# Fitting a helical minibinder to a Bradyrhizobium DUF4145 protein

How do you cover a surface where greasy side chains sit beside acids, amides and exposed backbone? Burying the grease pays, but burying a polar group without a partner costs. That was the problem posed by this site on a DUF4145 domain-containing protein from Bradyrhizobium.

Here is the target: MARLKSHTAEQITSAVKEIQEQTDRGSAIVGAAMMEEMLTIVLQKRMTDMNRTHYDAFFGQNGPGSTLSNKIELFYAFGLCNEPLYKAMHDIRSIRNRFAHRIEPLTFGDPSIAELVDNLSSVPFDAPNRRQKFTGLLTLILSLIFATGTDDIRVKFIGETHSVLYIDLLKQLLPEHADVMDKVFAKYNAD

And here is the starting binder, two helices joined by a loop: MTEKEKQAEEAYESLMKQLSAIIKVYTSLLKTMPEQAKMYRQLFLIMVAARREDYLKIMEELKK

Co-folded model of the target and the binder:
Amino acid sequence: MARLKSHTAEQITSAVKEIQEQTDRGSAIVGAAMMEEMLTIVLQKRMTDMNRTHYDAFFGQNGPGSTLSNKIELFYAFGLCNEPLYKAMHDIRSIRNRFAHRIEPLTFGDPSIAELVDNLSSVPFDAPNRRQKFTGLLTLILSLIFATGTDDIRVKFIGETHSVLYIDLLKQLLPEHADVMDKVFAKYNAD
Amino acid sequence: MTEKEKQAEEAYESLMKQLSAIIKVYTSLLKTMPEQAKMYRQLFLIMVAARREDYLKIMEELKK
């Protein structure tokens, strides 16, 4: 059973914990590396079976999937993410690059980093500080890539009669959290 | 069963698999990193709300 296989939810949680334990620079570099690894695994599942030679030609140096940027583009082109997730992954890449290109001790408090983090994702959310905003968004991104990797079929078509809300399905799967879901959805469904 | 109905069933199953995976991560985070679980839940539910809106828009277009 090659490591081509799916990660587990516990492995995602362990990855998040490791990211949390880093310096600010470390969290960006390690987090982007973990995102790239997960993108590679999921992309490979959506391709033809490859022997070692084909794998190295595609994902190796100078191949079409050799860089994080290329993997994000492929992920989007294969229909494996929507535009907000695509943009979020590139934002993570930009933050990683900003930390990677500087010798100076940088933190999420540095103006050039802080600006990038403040513009992360168009979806607002409460986070105690910029480090936690970055880690929180990255955790969601890793989880969405993981979820895509558990699925052989990309959701492309929305069934006409089952515009039944995502939330109703979640309540069936997690009934112990139904009250929390109702409260959050009431906030976003009220105008 | 028509081809559109088969595609709708496949989309539904895919969505359920993805939701289940995300819930497993939430449950795992809740055990070991409850503050991260709070942020994860908030972001996830915001994403679900946004995705529901996209769903409804696509459904409207398909009825034309």
């Amino acid at each position: 059973m090659a490591r081509l296989k799916s990660h587990t939810a516990e492995q995602i949680t362990s990855a998040v914990k490791e990211i949390q334990e880093q310096t600010d620079r470390g969290s960006a570099i390690v987090g982007a590396a973990m995102m790239e690894e997960m993108l590679t695994i999921v992309l490979q599942k959506r391709m033809t079976d490859m022997n070692r030679t084909h794998y190295d030609a595609f994902f190796g140096q100078n191949g079409p999937g050799s860089t994080l940027s290329n993997k994000i583009e492929l992920f989007y082109a294969f229909g494996l993410c929507n535009e907000p997730l695509y943009k979020a992954m590139h934002d993570i890449r930009s933050i990683r690059n900003r930390f990677a290109h500087r010798i100076e001790p940088l933190t999420f408090g540095d103006p050039s980093i802080a600006e990038l983090v403040d513009n992360l994702s168009s979806v607002p959310f409460d986070a105690p500080n910029r480090r936690q905003k970055f880690t929180g968004l990255l955790t969601l991104i890793l989880s969405l890539i993981f979820a895509t990797g558990t699925d052989d079929i990309r959701v492309k078509f929305i069934g006409e009669t089952h515009s039944v809300l995502y939330i109703d399905l979640l309540k069936q799967l997690l009934p112990e959290h139904a009250d929390v879901m109702d409260k959050v959805f009431a906030k976003y469904n009220a105008d | 069963m028509t081809e559109k109905e088969k595609q709708a069933e496949e989309a539904y199953e895919s969505l359920m698999k993805q939701l289940s995976a995300i819930i497993k991560v939430y449950t795992s985070l809740l055990k070991t990193m409850p503050e991260q679980a709070k942020m994860y839940r908030q972001l996830f539910l915001i994403m679900v709300a946004a995705r529901r809106e996209d769903y409804l828009k696509i459904m409207e277009e398909l009825k034309k």

Every structure and binding effect you will meet was computed, and none was measured. Each trial made its substitutions in the binder, starting from the best design so far.

## Trial 1: A21V and M39E

Where A21V and M39E were made, the binder's predicted affinity fell steeply. Its Ala21 had rested against the target's Phe146 and Ala147, and its Met39 against the target's Gln132. The variant could not be placed reliably, so crowding by valine and an unwelcome charge both remained suspects.

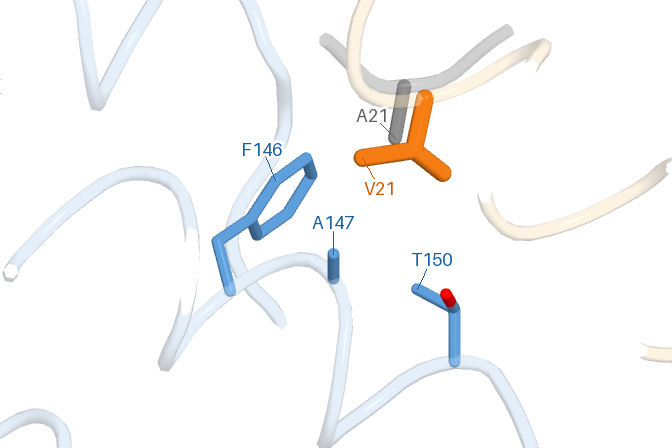
A21V beside the target's Phe146, Ala147 and Thr150, with the old side chain gray, the new one orange and target residues blue. In every panel, a dashed line is a polar contact in that particular model; some don't hold up in repeat predictions, and the text doesn't count them.

## Trial 2: M39Q and R52L

With M39Q and R52L applied, binding was presumably much enhanced. Binder position 39 moved from the target's Gln132 to Pro128. Position 52 traded a hydrogen bond to the target's Asn189 for packing against Leu169 and Leu170, plausibly better company for a leucine. The binder also shifted, its Lys17 gaining a salt bridge to the target's Asp152. Neither substitution could claim the credit alone, and both were carried forward.

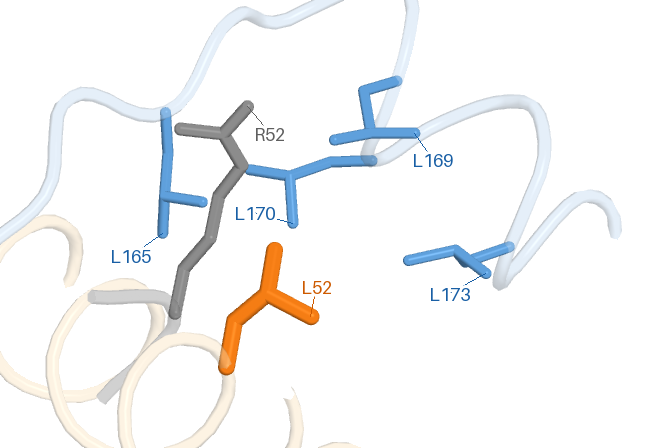
R52L near the target's Leu169 and Leu170, with the old binder laid onto the new pose.

## Trial 3: A21L and E53R

The verdict on A21L with E53R was strongly unfavorable for predicted binding. The binder's Ala21 had nestled against the target's Phe146, Ala147 and Thr150, while its Glu53 hydrogen-bonded to the target's loop at His162 and Ser163. No dependable pose emerged. Leucine may have been too large, or arginine unable to replace a hydrogen-bond acceptor.

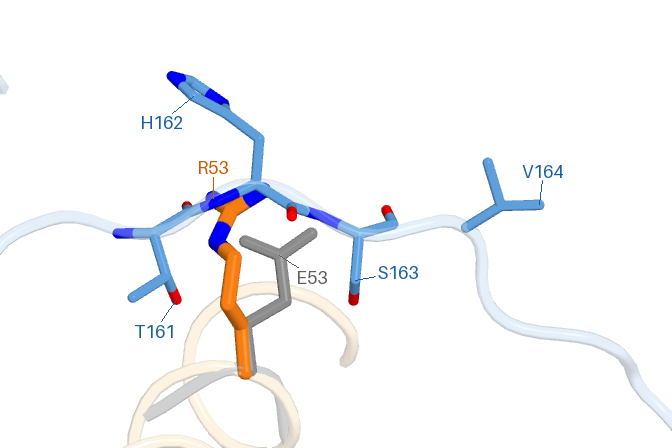
E53R near the target's His162 and Ser163, with the variant laid onto the earlier pose.

## Trial 4: Q18N and Q36E

With Q18N and Q36E, the modelled complex seemed far more loosely bound. The binder's Gln18 had hydrogen-bonded to the target's Asp151, while its Gln36 only grazed the target's Gln20. Asparagine keeps the amide but shortens its reach, which might have mattered; with the variant's position uncertain, we could not tell.

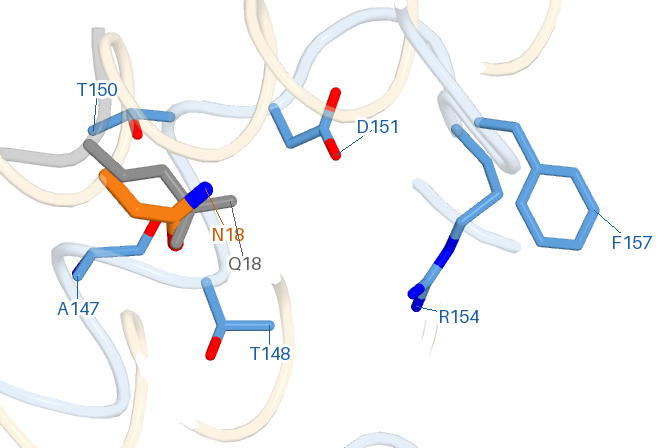
Q18N among the target's Ala147, Asp151 and Phe157.

## Trial 5: Q39Y

Where Q39Y was made, computed affinity climbed. Glutamine had leaned on the target's Pro128. In a shifted pose, tyrosine packed against the target's Phe125 and Gly136 and hydrogen-bonded to the backbone of Gln132 and Gly136. Why might that suit? Glycine leaves room for a ring to lie close, and tyrosine adds a hydroxyl for polar partners. This became the best design so far.

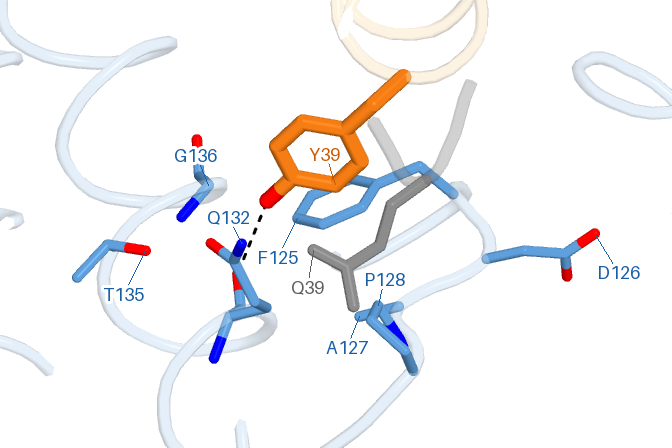
Q39Y among the target's Phe125, Pro128, Gln132 and Gly136.

## Trial 6: Q36E

With Q36E applied alone, binding was expected to be reduced. By now the binder's Gln36 was hydrogen-bonding to the target's Gln20. Glutamate lost that bond and merely brushed the target's Gln132 as the pose moved. An amide can both donate and accept, so losing the donor may have been the cost.

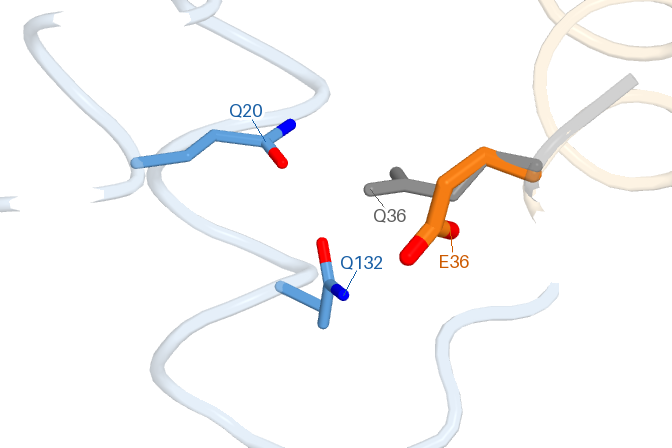
Q36E with the target's Gln20 and Gln132.

## Trial 7: Q36E and D54A

Pairing Q36E with D54A was unfavorable in the prediction. The binder's Glu36 hardly reached the target's Gln20. Its Ala54 still packed against the target's Phe157 but lacked aspartate's hydrogen bond to Asn82. Since Q36E already hurt by itself, this said little about the alanine.

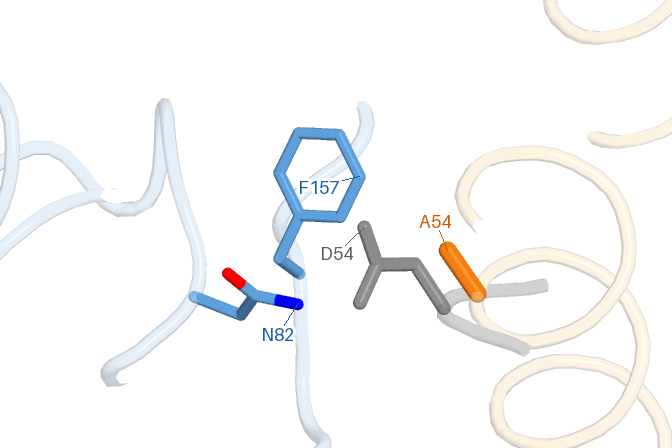
D54A beside the target's Asn82 and Phe157.

## Trial 8: D54A

With D54A alone, the predicted complex seemed more loosely bound. The bond to the target's Asn82 and the packing on Phe157 both disappeared, leaving a glancing touch on Val155. The binder shifted, and its Leu52 left the target's Leu170. Aspartate had probably helped hold the second helix in place.

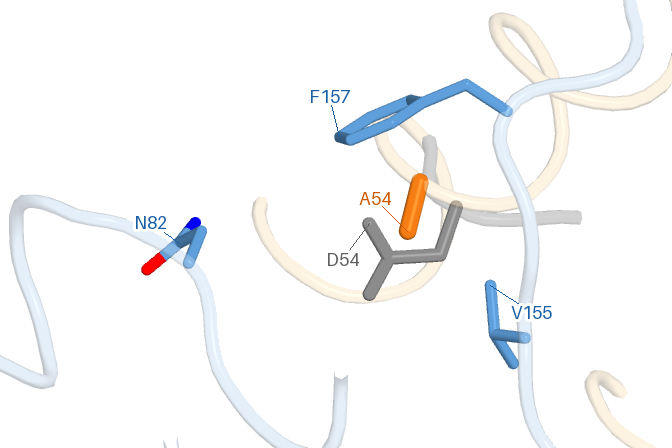
D54A with the target's Asn82, Val155 and Phe157.

## Trial 9: K24E

Where K24E was made, predicted affinity was roughly preserved. Lysine had only skimmed the target's Ala9, and glutamate skimmed Ala9 and Phe146. Reversing the charge apparently mattered little at this fringe of the interface. With no clear gain, the binder kept its lysine.

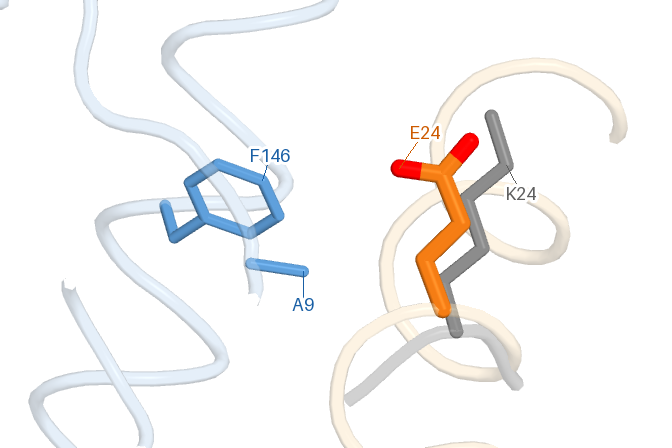
K24E near the target's Ala9 and Phe146.

## Trial 10: S28E

With S28E applied, binding was presumably weakened. Serine had hydrogen-bonded to the target's Thr13. Glutamate packed against the target's Ala9, Glu10 and Thr13, but gave up that bond and brought one acid close to another. Repulsion and the missing bond likely outweighed the added contact.

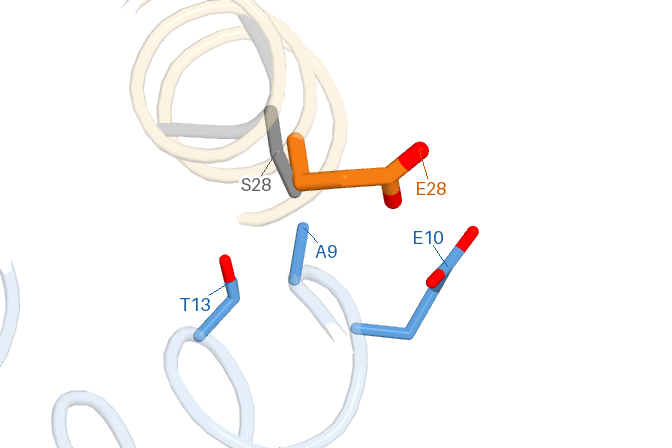
S28E beside the target's Ala9, Glu10 and Thr13.

## Trial 11: Q18E and A21G

For this target, Q18E with A21G was computed to be highly unfavorable. The binder's Glu18 stayed on the target's Ala147 but lost Asp151, as you might expect between two acids. Its Gly21 scarcely reached the target's Phe146, Ala147 and Thr150, and glycine also tends to loosen a helix. Either change could have driven the loss and the accompanying shift.

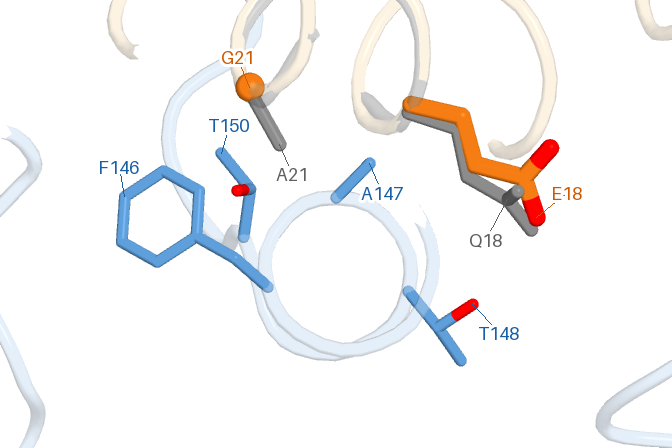
Q18E and A21G near the target's Phe146, Ala147 and Thr150, with the old binder laid onto the new pose.

## Trial 12: S14W and K57W

With S14W and K57W, the modelled complex seemed less tightly held. The binder's Trp14 packed against the target's Asp151 and Val155 but lost serine's hydrogen bond to Asp151; in the shifted pose, the binder's Gln18 lost its bond to that aspartate too. At position 57, lysine had lain against the target's Ile158, whereas tryptophan found no lasting partner. Bulk seemed a poor exchange for those contacts.

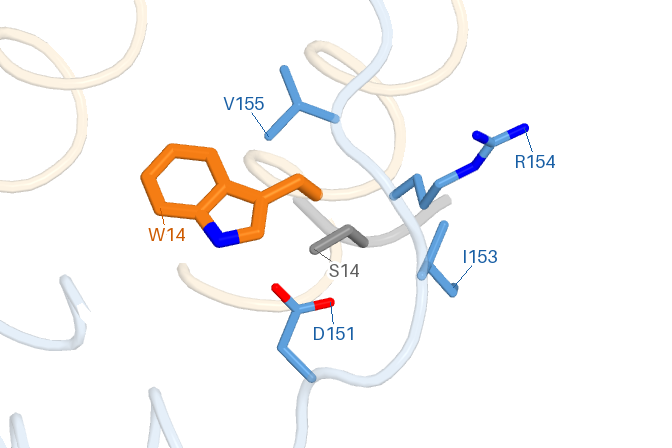
S14W among the target's Asp151, Ile153 and Val155.

## Trial 13: Q18L and D54I

Where Q18L and D54I were made, expected affinity dropped sharply. The binder's Gln18 and Asp54 had hydrogen-bonded to the target's Asp151 and Asn82, respectively, and hydrocarbon side chains can do neither job. That was a plausible cause, though there was no trustworthy pose in which to check it.

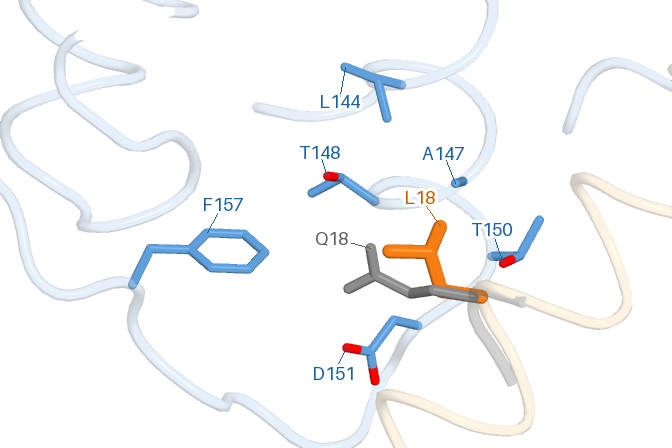
Q18L near the target's Ala147 and Asp151, with the variant laid onto the earlier pose.

## Trial 14: L43I and E61L

With L43I and E61L applied, predicted binding was reduced. Binder position 43 kept the target's Phe125 and swapped Thr139 for Gly136 and Leu140, which did not obviously explain a loss. Position 61 had packed on the target's Ile158 as glutamate but made no stable contact as leucine. The blame could not be divided.

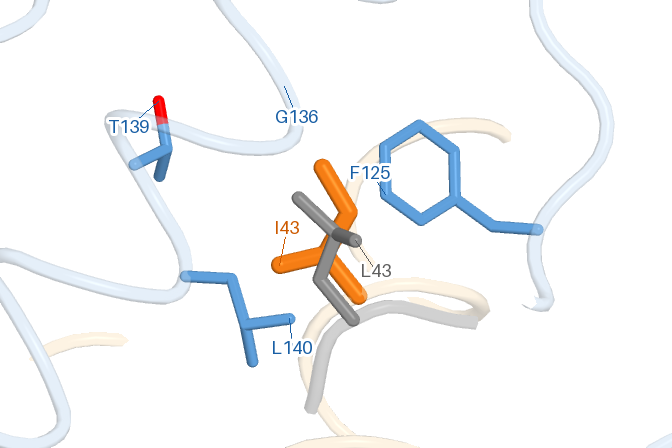
L43I among the target's Phe125, Gly136, Thr139 and Leu140.

## Trial 15: Q42T and L45Q

Q42T with L45Q came out as very unfavorable for modelled binding. The binder's Gln42 had packed on the target's Phe125 and Asp126 and hydrogen-bonded to the Asp126 backbone. Threonine, perhaps too short, only brushed Phe125. Meanwhile the binder's Gln45 pressed on the target's Leu174, which leucine had only grazed, setting a polar side chain against grease. The pose moved, and both changes may have contributed.

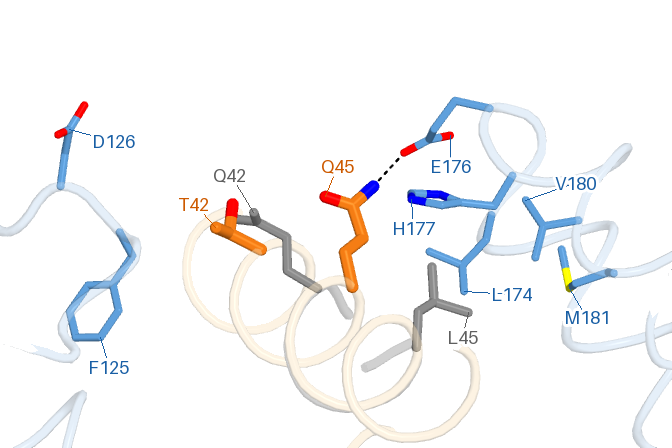
L45Q and Q42T near the target's Phe125, Asp126 and Leu174.

## Trial 16: A21K

With A21K, the computed complex seemed much more loosely bound. Lysine kept the target's Phe146 and Ala147 but lost Thr150, and the binder shifted, breaking the salt bridge from its Lys17 to the target's Asp152. Valine, leucine and glycine had also fared badly here, though always with a second substitution. Together they suggested a snug spot sized for a methyl group.

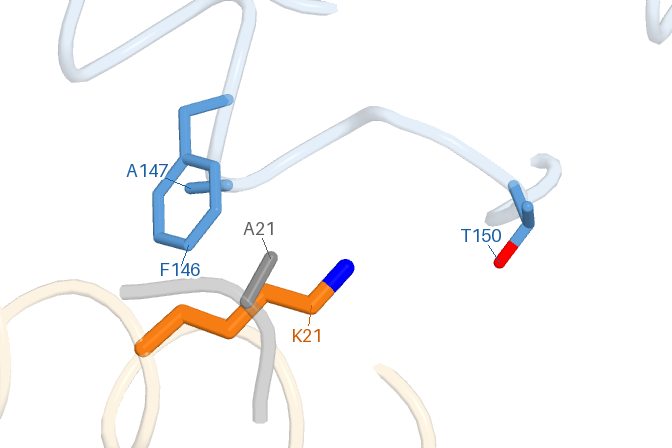
A21K beside the target's Phe146, Ala147 and Thr150.

## The resulting design

The best design overall came from trial 5. It differed from the start by M39Y and R52L, was predicted to bind far better, and had a confidently modelled interface.

Its sequence was: MTEKEKQAEEAYESLMKQLSAIIKVYTSLLKTMPEQAKYYRQLFLIMVAARLEDYLKIMEELKK

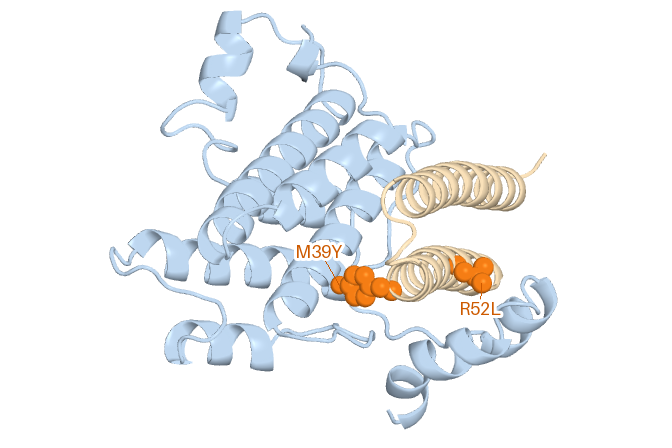
The whole final complex, target pale blue and binder pale orange, with M39Y and R52L as orange spheres.

## What this target wants

On the binder's first helix, the predictions favored a small alanine at 21 against the target's Phe146, Ala147 and Thr150. Around it they favored neutral hydrogen-bonders: Ser14 and Gln18 for the target's Asp151, Ser28 for Thr13 and, in the loop, Gln36 for Gln20. The binder's Lys17 supplied a charged partner for the target's Asp152.

On the second helix, they favored tyrosine at 39 beside the target's Phe125 and Gly136, and aspartate at 54 for Asn82. Leucine at 52 against the target's Leu170 and glutamine at 42 for the Asp126 backbone also looked suitable, though neither was tested alone. The binder's Leu43, Ile46 and Met47, like Ile22 and Val25 on the first helix, provided hydrophobic packing.

What should you avoid? The predictions argued against resizing binder position 21, putting acids at 28 or 36, and exchanging hydrogen-bonding side chains for greasy ones. Of the positions tried, only 24 appeared indifferent to the change it was given.